The target was a VOC domain-containing protein: MKTNIQYTFHHFGIPLQDGAQEGVFSASAGMYTTDNPGKFRVQWHRFTDDSPLHPLLKTVPHVAFKVDDLQQAIEGEEVILGPYEPVDDYFVAVINDAGVPIELIQTGLSDEELWARARSGQGSLYRDAQA

The starting binder was a nanobody, numbered sequentially along its chain: QVQLVESGGGLVQAGGSLRLSCTASGRTSSLQTMAWFRQAPGKEREFLATVSVRTGITYYMDSVKGRFTISRDKGKNTVYLQMDSLKPEDTAVYYCTAWRYGSPVPDYWGQGTQVTVSS

Backbone model:
């Protein structure tokens, strides 16, 4: 951890290998996401065969942290996804930390607001704008 | 669909500067992010810098942080890459990319513009 950056736990993401097509689909990511409707912030992800995501994201659980400075948080790291802005005011990068994918999130939204959006299908990996 | 057109590439001596431009047209209202990549001969595409279309917030990879600046024109679907203190290892084809809402990967790629830095 960098000494001038605050890291706050946000969620776990669990990749599933069962091939089920359940949850909110992201065509760009080739990924289905199911969010825990209860109090613990866990997401389950299922991937299409053609998903462009890094293999670690499809095979190894990731832990996500909210950070107060994403630019500094990714300095010197092996970035395997992003930085990008999957929804407004929500910036994400994923790094490879010794074989573990760590998701880093910079956002002005509260943790409760973010998770409420995830429960409603408006999470970081969802398409929440349907025209 | 979205079309991206880059311009501003060329030949420059080490230590010099170039400004690349990229204009998006088509269904641009669905775009969340624009970013620059580059690809040198025989190497994989390298992500360089990104900018939020709505907020203008930017992020940079280590290889270009402090030397390159990504920006956008609020009144247009145009992004820029100002490249300063250029080195021969910056020689590459530079690609503009655009990312739709929710997309973790570029959805649209420009044709690329060649930048060549001579020593």
């Amino acid at each position: 951890m960098k000494t001038n950056i605050q890291y706050t736990f946000h969620h776990f993401g669990i990749p599933l290998q069962d091939g089920a097509q359940e949850g909110v689909f992201s065509a760009s990511a080739g990924m289905y996401t199911t969010d825990n409707p209860g109090k613990f912030r866990v997401q389950w992800h299922r991937f299409t065969d053609d998903s462009p995501l890094h293999p670690l994201l499809k095979t190894v659980p990731h832990v996500a942290f909210k950070v107060d400075d994403l630019q500094q948080a990714i300095e010197g790291e092996e970035v395997i996804l992003g930085p990008y802005e999957p929804v407004d005011d929500y910036f994400v990068a994923v790094i490879n930390d010794a074989g573990v994918p760590i998701e880093l999130i910079q956002t002005g939204l509260s943790d409760e607001e973010l998770w409420a959006r995830a429960r409603s299908g408006q999470g970081s990996l969802y398409r929440d704008a349907q025209a | 669909q979205v079309q991206l057109v880059e311009s501003g590439g060329g030949l420059v001596q080490a230590g010099g500067s170039l400004r690349l431009s990229c204009t998006a047209s088509g269904r641009t209202s669905s775009l969340q992010t624009m970013a620059w990549f580059r690809q040198a001969p025989g190497k994989e595409r390298e992500f360089l810098a990104t900018v939020s279309v709505r907020t203008g917030i930017t992020y940079y990879m280590d290889s270009v942080k402090g030397r390159f600046t990504i920006s956008r024109d609020k009144g247009k679907n145009t992004v820029y890459l100002q490249m300063d203190s250029l080195k021969p290892e910056d020689t590459a084809v530079y690609y503009c990319t655009a990312w739709r809402y929710g997309s973790p990967v570029p959805d649209y790629w420009g044709q690329g513009t060649q930048v060549t830095v001579s020593s």

All structures and binding changes described here were computed predictions, not measurements.

The first candidate changed S to H at position 52, in CDR2, where serine hydrogen-bonded to target E85 and rested against F91. With this mutation, predicted affinity fell sharply. The model could not place the binder reliably, perhaps because histidine's ring was too large for the space. The starting design was retained.

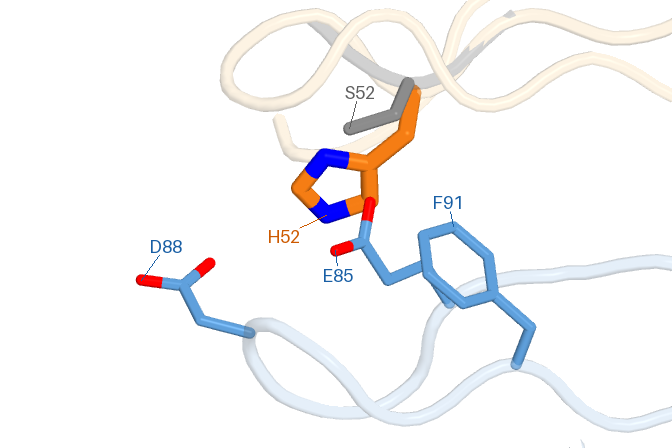
S to H at position 52, overlaid on the earlier pose, with the old side chain gray, the new one orange, and target E85, D88 and F91 blue. Throughout, dashed lines are the polar contacts of just the one model drawn; the description keeps to bonds found in a majority of the models.

Next came two CDR3 mutations, S to F at position 103 and V to T at position 105. The serine grazed target S28 and Y84, and the valine lay against target P52. The computed verdict was much worse binding. No dependable pose emerged, and either added bulk or added polarity could have been responsible.

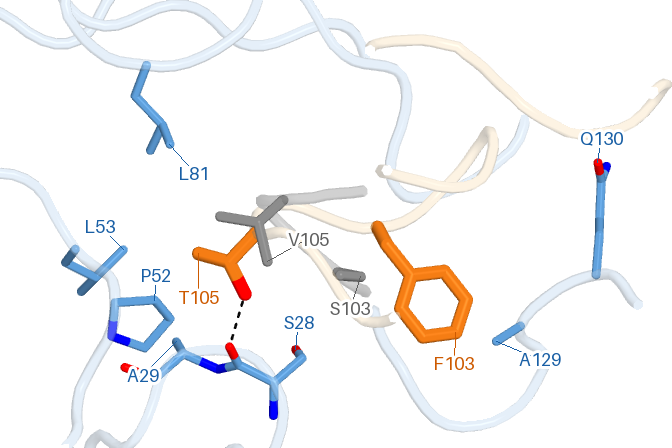
S to F at position 103 and V to T at position 105, with target S28, A29, P52 and L53.

Another candidate changed S to N at position 52, again replacing the serine beside target E85 and F91. The binder was expected to bind far less tightly. Its placement was uncertain. Asparagine and histidine can both hydrogen-bond, so size seemed the likelier problem.

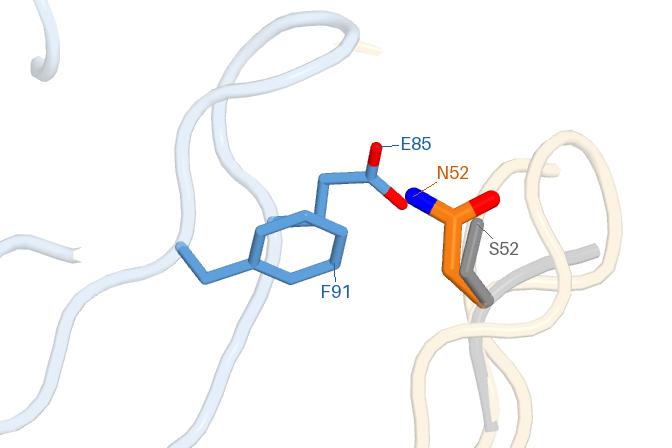
S to N at position 52, overlaid on the earlier pose beside target E85 and F91.

T to Y at position 50 replaced a CDR2 threonine that only brushed target P83. This mutation yielded a much looser predicted binder. No convincing complex formed in the model, possibly because the large ring had nowhere to go.

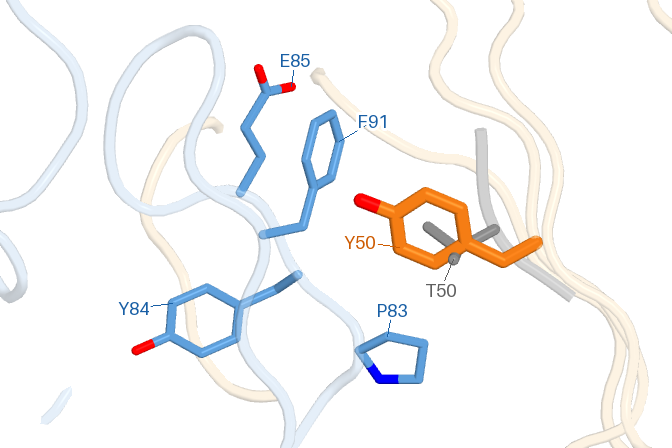
T to Y at position 50, with target P83, Y84, E85 and F91.

Q to N at position 32 shortened a CDR1 side chain that lay against target E85 and hydrogen-bonded to its backbone and to D88. In the model, this binder gripped the target better. Asparagine kept the backbone bond, and binder R54 gained a salt bridge with target E85. The shorter amide may have let the neighboring loops settle closer. This became the best design so far.

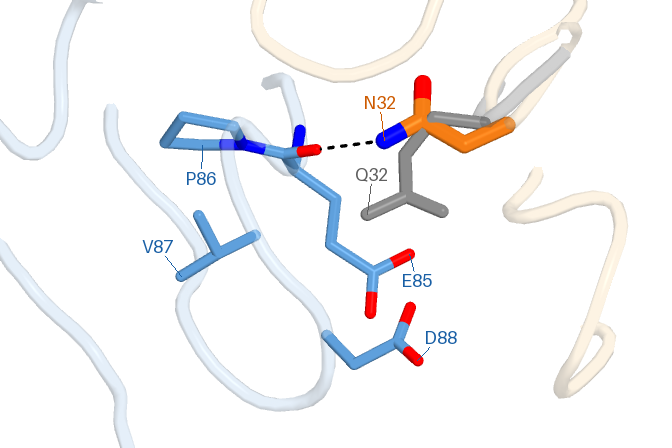
Q to N at position 32, with target E85, P86, V87 and D88.

The next candidate combined P to Y at position 104 with D to L at position 107, both in CDR3. The proline nestled among target S28, A29, L53, L81 and Y84, while the aspartate skimmed S28. With this pair included, the binder was predicted to fall far short of the best design so far. Tyrosine contacted target S26, A29, M31 and Y126, hydrogen-bonding to S124 and, through its backbone, S28. Leucine found no lasting partner. Leaving the proline's hydrophobic patch was plausibly costly, though neither mutation was tested alone.

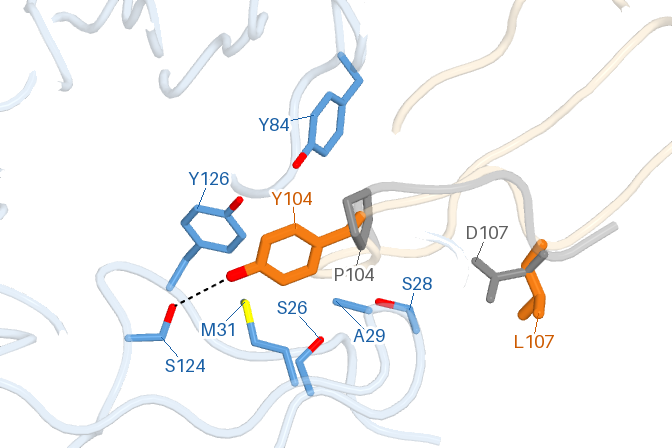
P to Y at position 104 and D to L at position 107, with target S28, Y84, S124 and Y126.

S to F at position 103 was then tried alone, replacing a serine that now hydrogen-bonded to target S28. Predicted affinity dropped steeply. The binder had no trustworthy pose, suggesting that a bulky, nonpolar ring suited this polar contact poorly.

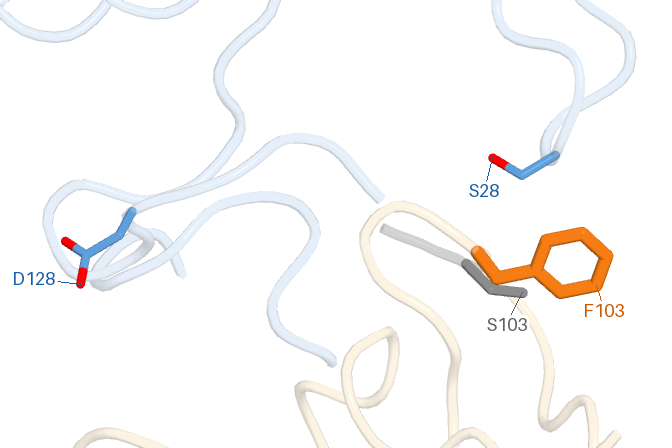
S to F at position 103, with target S28 and D128.

S to G at position 52 removed the side chain that hydrogen-bonded to target E85. The modelled verdict was improved binding. Glycine hardly reached target E85 or F91, but binder T55 gained a hydrogen bond to E85 as binder R54 lost its salt bridge there. Binder T50 also bonded to the backbone of target P83, and binder T33 settled against target Y84. Given the histidine and asparagine results, room probably mattered more here than serine's bond. G52 joined N32 in the best design so far.

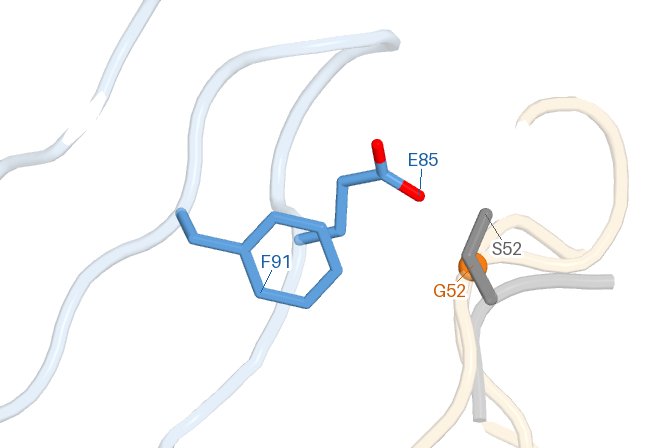
S to G at position 52, with target E85 and F91.

T to H at position 55 replaced the CDR2 threonine that now hydrogen-bonded to target E85 and fitted against E85, D88 and D89. The binder was expected to bind much less tightly. Histidine kept the hydrogen bond but packed only against D89, so threonine's compact shape may have matched this acidic loop better.

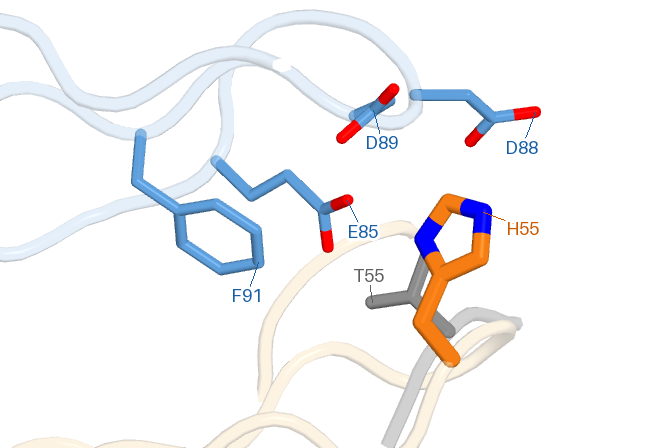
T to H at position 55, with target E85, D88, D89 and F91.

N to D at position 32 replaced the amide that bonded to the backbone of target E85. Applied to this binder, it yielded far looser predicted binding. No reliable pose was found. Aspartate's side chain normally cannot donate a hydrogen bond, and target E85 and D88 probably repelled its charge.

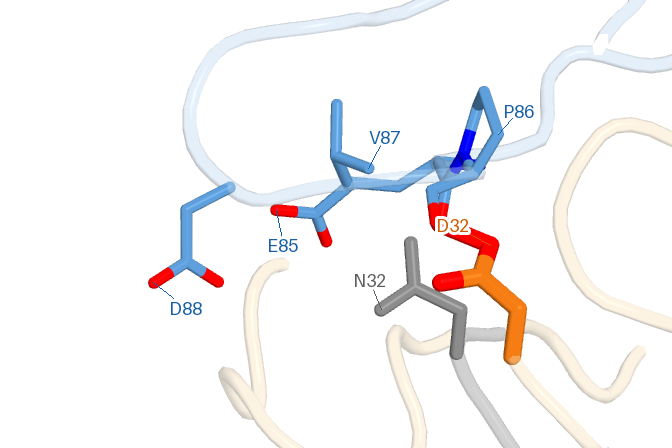
N to D at position 32, with target E85, P86, V87 and D88.

Another candidate paired Y to D at position 59 with Y to D at position 101. The first tyrosine, in CDR2, lay against target L70, Q71, P83 and F91 and hydrogen-bonded to Q106. The second, in CDR3, touched target V87 and hydrogen-bonded to D88. The modelled binder gripped the target far worse and could not be placed with confidence. Losing aromatic packing and adding negative charge near an acidic surface were both plausible causes, with neither mutation isolated.

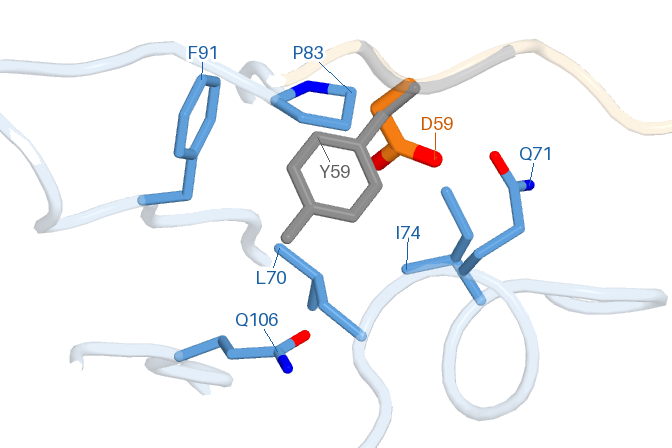
Y to D at position 59, overlaid on the earlier pose with target L70, Q71, P83, F91 and Q106.

G to T at position 102 altered a CDR3 glycine that shared a backbone hydrogen bond with target P86. With threonine included, the binder was predicted to trail the best design so far badly. The bond survived, so the contacts did not explain the loss. The loop may have needed glycine's conformational freedom.

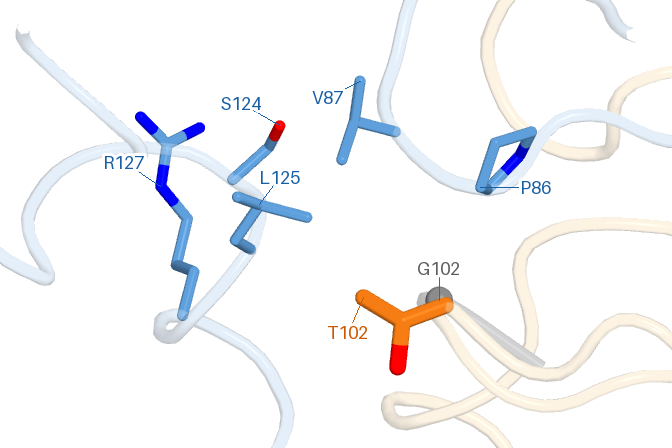
G to T at position 102, with target P86, V87, S124, L125 and R127.

T to N at position 33, in CDR1, came with Y to R at position 101. The threonine touched target Y84 and bonded to the E85 backbone, while the tyrosine engaged target V87 and D88. With both mutations, predicted affinity increased. Asparagine kept threonine's contacts and added packing against E85. Arginine lay against target A129, sharing a backbone hydrogen bond. Binder I57 reached target D89, while binder T50 lost its bond to target P83. Either mutation could have supplied the benefit, and both were carried forward.

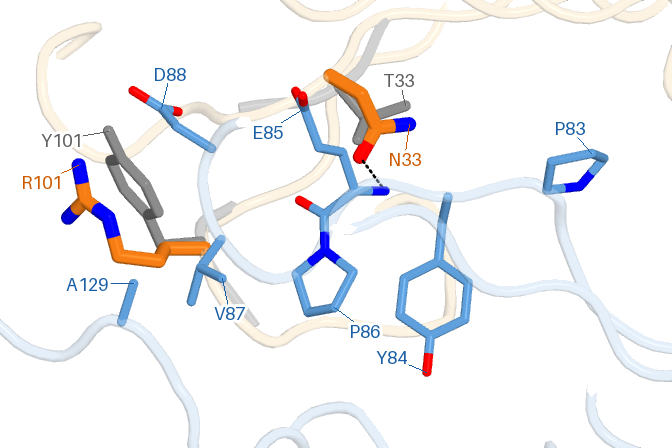
T to N at position 33 and Y to R at position 101, with target Y84, E85, V87, D88 and A129.

N to Q at position 32 was combined with W to L at position 99, in CDR3. The asparagine now touched target V87 and bonded to D88 and the E85 backbone, and the tryptophan rested against target Y84. The computed verdict was worse binding. Glutamine contacted target E85 through D88 but lost the backbone bond, and leucine scarcely reached Y84. Binder T55 gained packing against target E85, but it and binder I57 left target D89, and binder R100 lost its bond to target S28. Both the longer amide and the missing ring may have contributed.

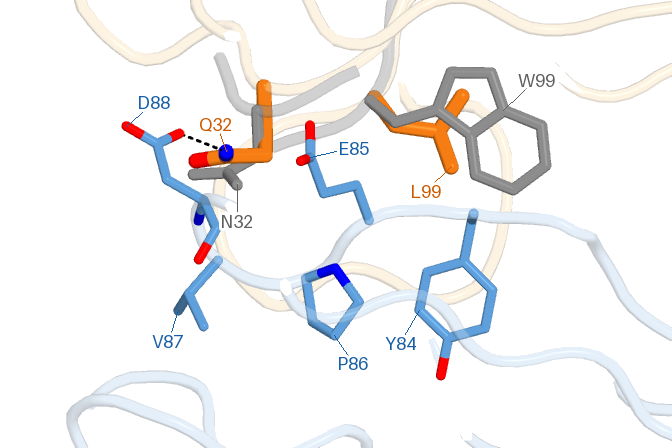
N to Q at position 32 and W to L at position 99, with target Y84 through D88.

S to K at position 30 accompanied N to Y at position 32, both in CDR1. The serine had no consistent partner, while the asparagine engaged target E85, V87 and D88. The binder was expected to bind far less tightly. Lysine merely grazed target Q130 and A131, and tyrosine lay against V87 and D88 without asparagine's hydrogen bonds. Binder T55 and I57 lost packing along this loop, despite some new contacts elsewhere. The missing amide was a likely cause, though lysine's role was unresolved.

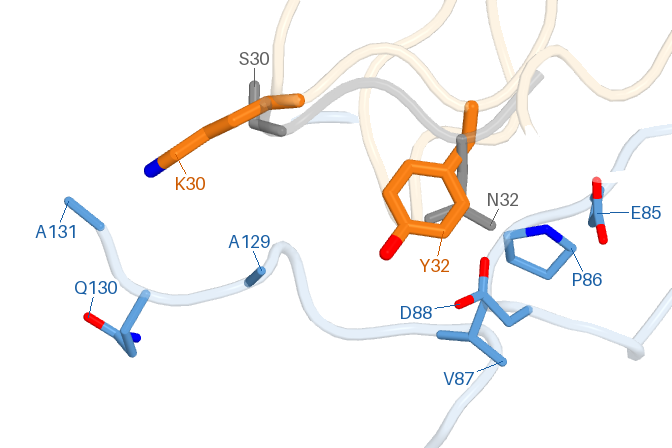
S to K at position 30 and N to Y at position 32, with target E85, V87, D88, Q130 and A131.

The best design overall carried N32, N33, G52 and R101, and was predicted to bind far better than the start: QVQLVESGGGLVQAGGSLRLSCTASGRTSSLNNMAWFRQAPGKEREFLATVGVRTGITYYMDSVKGRFTISRDKGKNTVYLQMDSLKPEDTAVYYCTAWRRGSPVPDYWGQGTQVTVSS

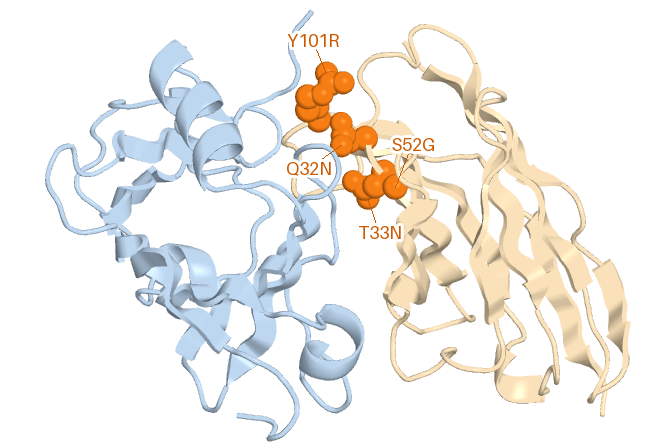
The final complex, with the target pale blue, the binder pale orange, and side chains differing from the start as orange spheres.

The predictions favored a close fit around the target's acidic loop, from P83 to D89. On the binder, that meant short amides at positions 32 and 33 to bond with the target backbone, glycine at 52 to leave room, arginine at 54 to pair with target D88, and compact threonine at 55 to bond with target E85. Around these, the rings of binder F47, Y59, W99 and P104 covered hydrophobic surface including target P83, Y84 and F91. In CDR3, the favored design kept glycine at 102 and serine at 103, with R101 meeting target A129. The predictions argued against larger side chains at 50, 52, 55, 102 and 103, against negative charge at 32 and, less certainly because those mutations came in pairs, against replacing binder Y59, W99 or P104.